# Reshaping a nanobody against S100A13

The target is S100 calcium binding protein A13: MAAEPLTELELAIETVVTTFFTFAKQEGQKGSLSTREFKELVTQQLPHLLKDVGSLDEKMKSLDINQDSELKFNEYWRLIGELAKEMKKKKGRKK

The starting nanobody, numbered sequentially along its chain, is: QVQLQESGGGLVQAGGSLRLSCAASGSSFSTLIMGWYRQAPGKQRELVAVIDRVITLYADSVKGRFTISRDNAKNTVYLQMDSLRPEDTAVYYCNADRPLFDLTEYWGQGTQVTVSS

Co-folded model of the target and the binder:
Amino acid sequence: MAAEPLTELELAIETVVTTFFTFAKQEGQKGSLSTREFKELVTQQLPHLLKDVGSLDEKMKSLDINQDSELKFNEYWRLIGELAKEMKKKKGRKK
Amino acid sequence: QVQLQESGGGLVQAGGSLRLSCAASGSSFSTLIMGWYRQAPGKQRELVAVIDRVITLYADSVKGRFTISRDNAKNTVYLQMDSLRPEDTAVYYCNADRPLFDLTEYWGQGTQVTVSS
Repeated sequence: MAAEPLTELELAIETVVTTFFTFAKQEGQKGSLSTREFKELVTQQLPHLLKDVGSLDEKMKSLDINQDSELKFNEYWRLIGELAKEMKKKKGRKK
Repeated sequence: QVQLQESGGGLVQAGGSLRLSCAASGSSFSTLIMGWYRQAPGKQRELVAVIDRVITLYADSVKGRFTISRDNAKNTVYLQMDSLRPEDTAVYYCNADRPLFDLTEYWGQGTQVTVSS
């Protein structure tokens, strides 16, 4: 039985997931992003969507629920959802 | 399960080049996050480079000199090492991770790279 290729939407979801873990491999705990890894991920992979967010340190703190300077996958996923909502707002605004 | 076999290590003079290969067997190769780590005597293992489907990352100490790449048809990841320095001397390990399972990392046995001055 041959495996069928992922659809474009499935590939997009996989990309969101693998991006987190790829950056998390660099230091510390592999299941979370350090502050450095978070900043690197944002600057390399989200430069257009987080351009106007202000301090990345403050953004990290707002996402990091238990304030241990590590961002877990669920907290990262919340950022992804916020970005998707912002994209919808910009696309839907016409008068 | 994933099994990893490194090759291509050896002795090379400073300024030279070497290409490491890591052949993977077992699970589907294209979904793996693949990487190269190195460990010099008395030092902790450190990340050298990592590659997934779309992203490559490098340690600052090797940027511009090393290139990670992969060939999905051959289930192989490569590390092209140019402008080698004596401080690049280490055992180089291939590593694989499956993010969708988050169960285990897989490691090769290591291959020695020695750069003489």

Every structure and binding outcome here is a computed prediction, with nothing measured.

## Round 1: I33T and I55L

The binder's I33, in CDR1, packs against the target's F21, T22 and K25. Its I55, in CDR2, lies against target T19, F23 and Q45.

With I33T and I55L, predicted binding strength shrinks sharply, and no reliable pose emerges. Threonine gives up nonpolar surface and leucine moves a branch, so either might spoil the fit. The starting design stays.

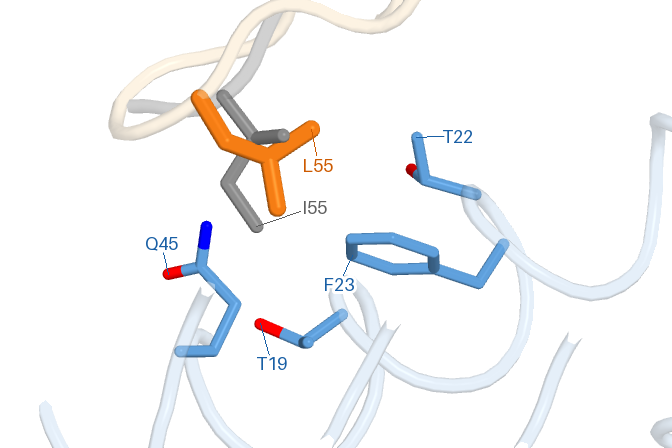
I55L near target T19, T22, F23 and Q45, with the old side chain gray, the new one orange and target residues blue. In every panel, a dashed line is a polar contact in that particular model; the description keeps to bonds found in a majority of the models.

## Round 2: T31K and L57A

T31 in CDR1 only grazes the target's E14, while L57 in CDR2 rests on target T22, F23 and Q26.

The predicted affinity of this pair is badly compromised, with no dependable placement on the target. Alanine probably leaves a gap where leucine sat, though the lysine may share the blame. Both are dropped.

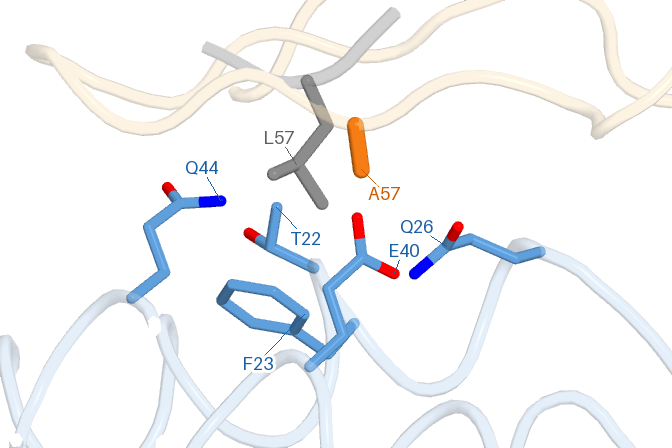
L57A beside target T22, F23, Q26, E40 and Q44.

## Round 3: T31H and T56A

T31, at the edge of target E14, now becomes histidine. T56 in CDR2, which has no lasting target contact, becomes alanine.

The binder's modelled hold is stronger, and both replacements carry forward. H31 packs against target L6 and E14 and hydrogen-bonds to E14, while A56 remains uninvolved. The binder's R53 also gains a salt bridge to E14, though I33 loses target T22. Better pairing with that glutamate plausibly explains the gain.

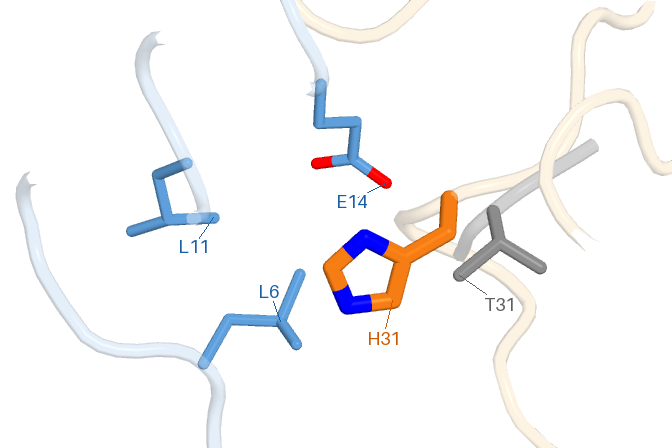
T31H with target L6, L11 and E14.

## Round 4: R53F and L57V

R53 in CDR2 makes that salt bridge and a hydrogen bond to target T15. L57 covers target T22, F23 and Q26.

Against the best design so far, the predicted outcome is a heavy loss, without a credible pose. Phenylalanine can make neither of arginine's polar bonds, and valine may be too short to stand in for leucine. Neither is kept.

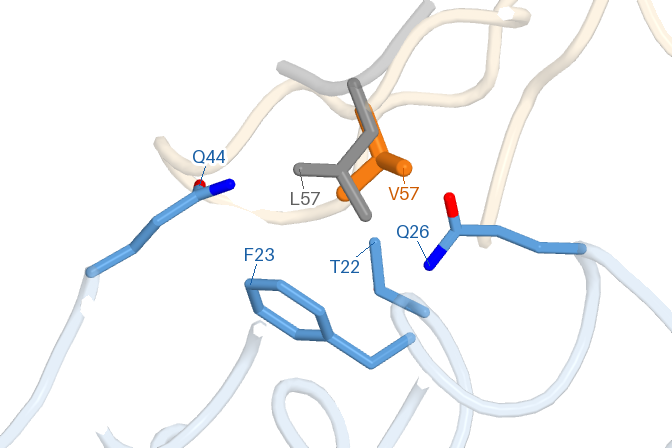
L57V among target T22, F23, Q26 and Q44.

## Round 5: I33S, I55W and D97E

I33 now touches target T18, F21 and K25, and I55 touches T19, F23 and Q45. In CDR3, D97 forms a salt bridge with the target's K25.

Expected binding strength falls steeply, the complex is unresolved, and the trio is discarded. Serine strips away nonpolar surface, tryptophan adds bulk and glutamate shifts a charge outward, but their effects cannot be separated.

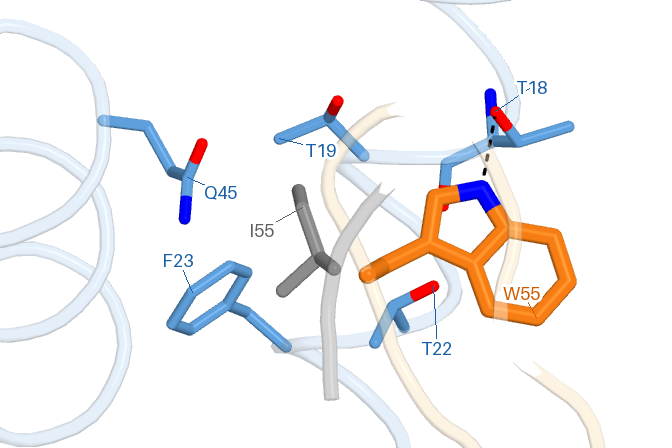
I55W with target T18, T19, T22, F23 and Q45.

## Round 6: V50A and N95D

V50 in CDR2 sits against target T22 and K25, and N95 in CDR3 hydrogen-bonds to that same lysine.

Predicted affinity is essentially unaltered. A50 keeps only the K25 contact. D95 makes a salt bridge to K25, but the binder's E105 loses its own, and a little packing appears elsewhere. These exchanges seem to cancel, so the round 3 design stays.

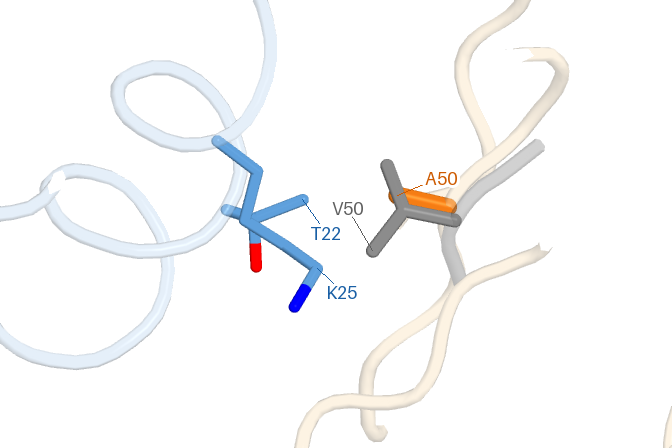
V50A next to target T22 and K25.

## Round 7: R98D and P99V

Both positions lie in CDR3. R98 has no consistent target partner, while P99 leans on the target's F21.

In this variant, the computed hold on the target is stronger, and both replacements stay. V99 still meets F21, and D98 makes no steady contact. Nearby, D97 gains packing with target K25 and L100 with target T18, although H31 loses its grip on L6 and E14. Removing proline's backbone constraint may help the loop settle, but the charge reversal could also contribute.

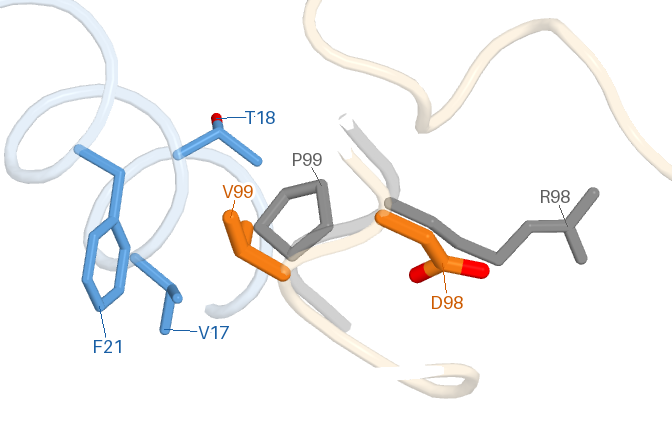
P99V and R98D near target V17, T18 and F21.

## Round 8: R53E, L57F and V99A

Here R53 packs against target L11 and hydrogen-bonds to T15. L57 contacts target T22, F23 and Q26, and V99 contacts F21.

The modelled result is a large loss, with no trustworthy pose. Glutamate could be repelled by target E14, phenylalanine may crowd leucine's site, and alanine offers F21 less surface. The round 7 design remains.

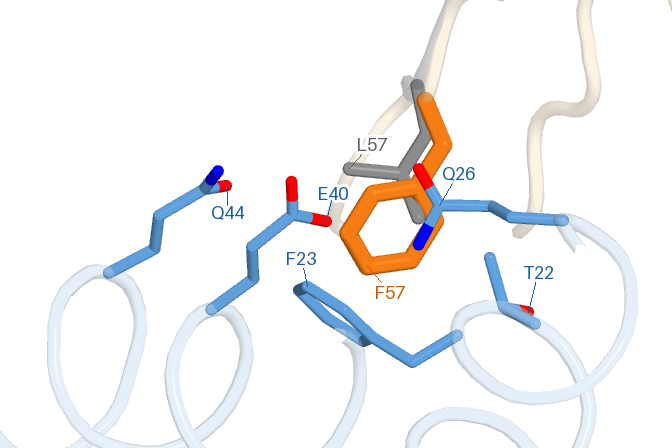
L57F overlaid on the earlier design's pose, with target T22, F23, Q26, E40 and Q44.

## Round 9: I55E, L100Y and E105L

I55 lies on target T19, F23 and Q45. In CDR3, L100 packs against target E14, V17 and T18, and E105 forms salt bridges to target K25 and K30.

Predicted binding weakens drastically, and the binder finds no convincing position. Likely costs include a charge beside F23, a bulky ring near V17 and the missing salt bridges. All three are set aside.

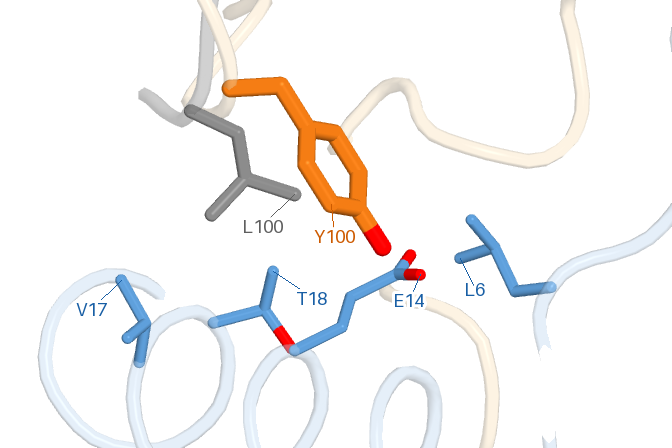
L100Y overlaid on the earlier design's pose, with target L6, E14, V17 and T18.

## Round 10: V54H, L100I and T104R

Neither V54 in CDR2 nor T104 in CDR3 steadily touches the target. L100 covers target E14, V17 and T18.

Computed affinity is improved, making this the best design so far. I100 keeps all three partners, H54 brushes target T15, and R104 stays clear. V99 picks up target T18, while R53 loses its hydrogen bond to T15. A snugger CDR3 is possible, but these small shifts do not identify the cause.

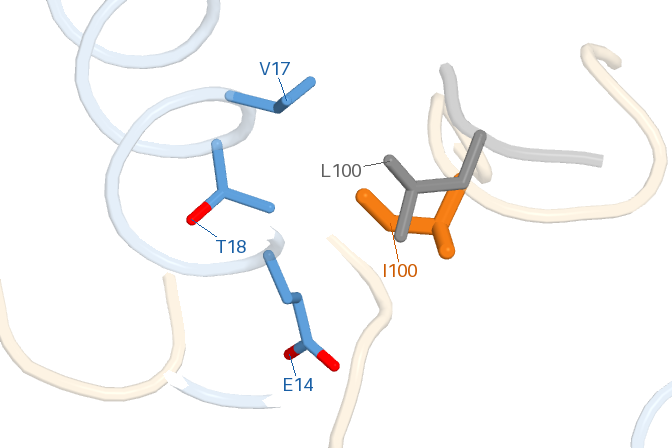
L100I against target E14, V17 and T18.

## Round 11: H54N and D98M

H54 makes only glancing contact with target T15, and D98 has no regular partner.

The binder's predicted hold is weaker, so the pair is dropped. N54 still skims T15, and M98 engages nothing steadily. H31 regains target L6 and E14, but I100 loses target V17 and T18. The cost may therefore be indirect, through a shift in CDR3.

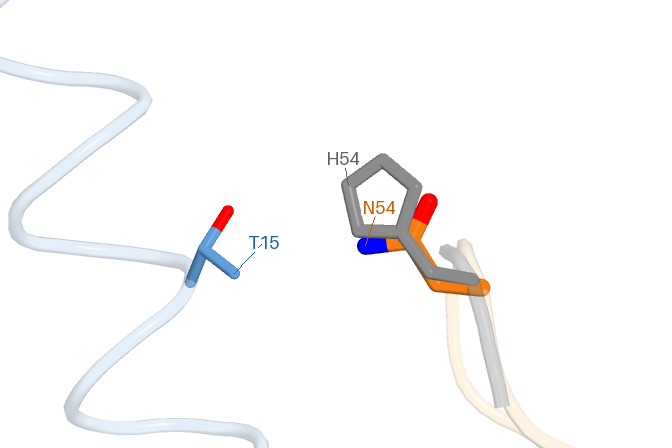
H54N beside target T15.

## Round 12: I33K, L57F and F101W

I33 packs against target T18, F21 and K25, and L57 against T22, F23 and Q26. F101 in CDR3 touches the target's A2.

Relative to the best design so far, the prediction is a severe loss, leaving the pose uncertain. Lysine may be repelled by target K25, and the two larger rings may not fit. Every variant altering I33 or L57 has lost its pose, though always with other replacements present. None of the three is kept.

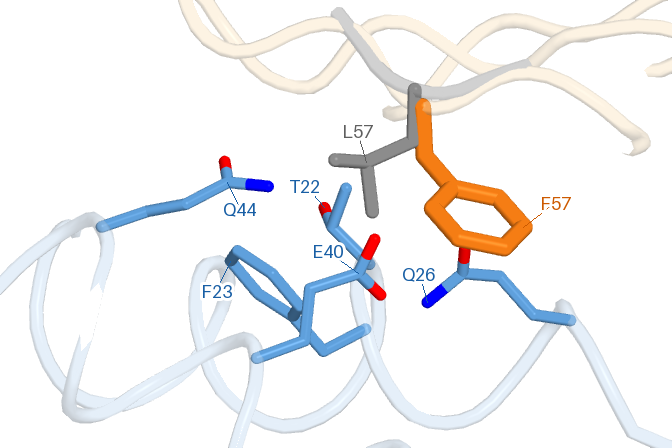
L57F superimposed on the earlier design's pose, near target T22, F23, Q26, E40 and Q44.

## Round 13: H31N and R53H

H31 lightly touches target E14 and T18, while R53 forms a salt bridge with E14.

Modelled binding strength shrinks. N31 just reaches E14, and H53 packs against and hydrogen-bonds to target T15. That exchange probably fails to repay the lost salt bridge, since histidine is shorter and mostly neutral. The round 10 design stands.

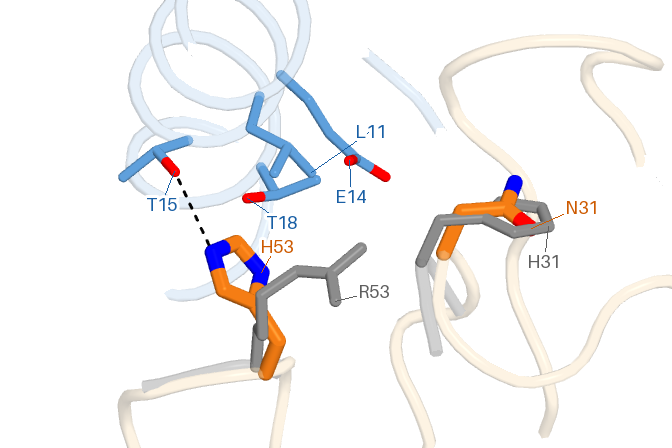
R53H and H31N with target L11, E14, T15 and T18.

## Round 14: S30R, D97K and D102R

S30 in CDR1 sits at the fringe of target E14. D97 packs against target K25 and pairs with its charge, while D102 in CDR3 has no stable contact.

Predicted affinity is compromised, and the trio is dropped. R30 gains a salt bridge to E14, but neither K97 nor R102 holds the target. Packing reshuffles too, with I33, L47 and V50 each losing a partner. Removing an acid from beside K25 likely outweighs the new bridge.

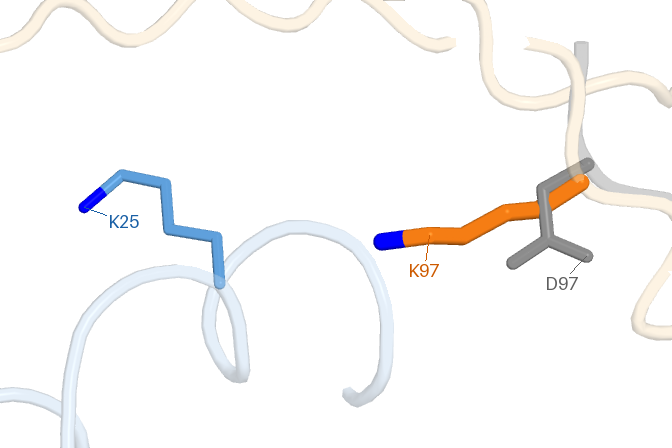
D97K near target K25.

## Round 15: S30E and I55W

S30 is marginally in touch with target E14, and I55 nestles against target T19, F23 and Q45.

The expected hold on the target is weaker, so neither carries forward. W55 keeps T19 and Q45 and adds a hydrogen bond to T19, but loses F23. H54 engages target T15 more fully, and E30 only skirts E14. The lost F23 packing or the neighboring negative charges could explain the decline. Since a pose survives, tryptophan alone probably did not cause the collapse in round 5.

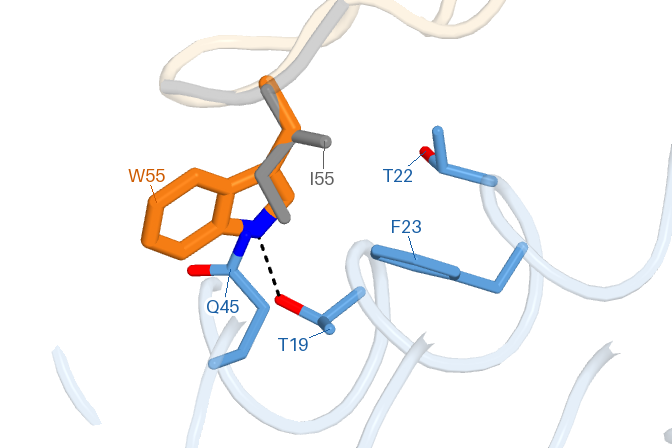
I55W among target T19, T22, F23 and Q45.

## Round 16: H31S and L103G

H31 brushes target E14 and T18, and L103 in CDR3 has no persistent target contact.

Compared with the best design so far, the predicted outcome is a gain, and both are kept. S31 hydrogen-bonds to E14, G103 stays out of contact, and V99 loses target T18. The small hydroxyl side chain may suit the glutamate, while glycine may let CDR3 relax.

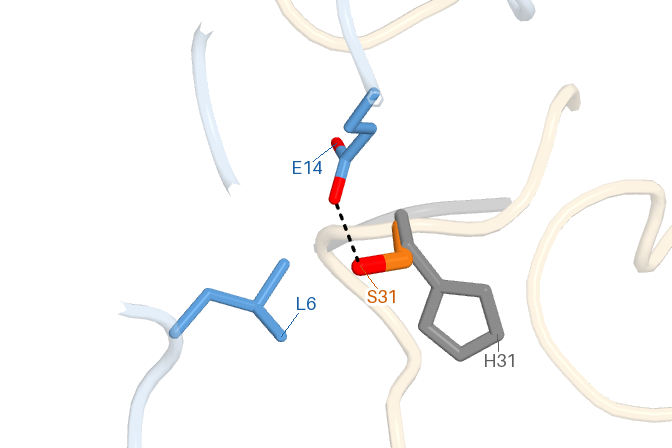
H31S with target L6 and E14.

## The final design

The round 16 design is the best overall, with a confidently modelled interface and far better predicted binding than the start. It carries T31S, V54H, T56A, R98D, P99V, L100I, L103G and T104R.

Its sequence is: QVQLQESGGGLVQAGGSLRLSCAASGSSFSSLIMGWYRQAPGKQRELVAVIDRHIALYADSVKGRFTISRDNAKNTVYLQMDSLRPEDTAVYYCNADDVIFDGREYWGQGTQVTVSS

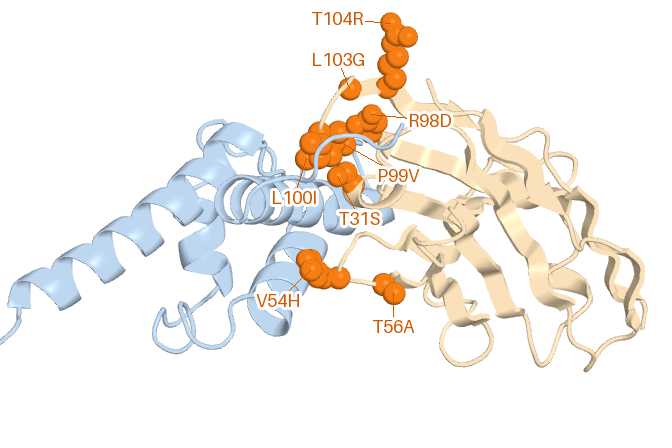
The final complex, with the target pale blue, the binder pale orange and side chains that differ from the start as orange spheres.

## What this target wants

The predictions favor aliphatic side chains along the target's helical face from V17 to Q26. The binder's I33 and V99 meet target F21, I55 and L57 meet F23, and I100 covers V17 and T18. V50 and framework L47 add packing at target K25, and D52 hydrogen-bonds to target T22.

Around this patch, they favor complementary polar groups: R53 and S31 for target E14, the acids D97 and E105 for target K25, and framework D60 for target R36.

The predictions argue against shrinking, enlarging or charging the side chains at binder positions 33, 55 and 57, giving up R53, or placing positive charge near target K25. Since replacements always came in groups, these are trends rather than isolated effects. The predicted gains came with changes at the rim and modest nonpolar swaps in CDR3, with the central contacts preserved.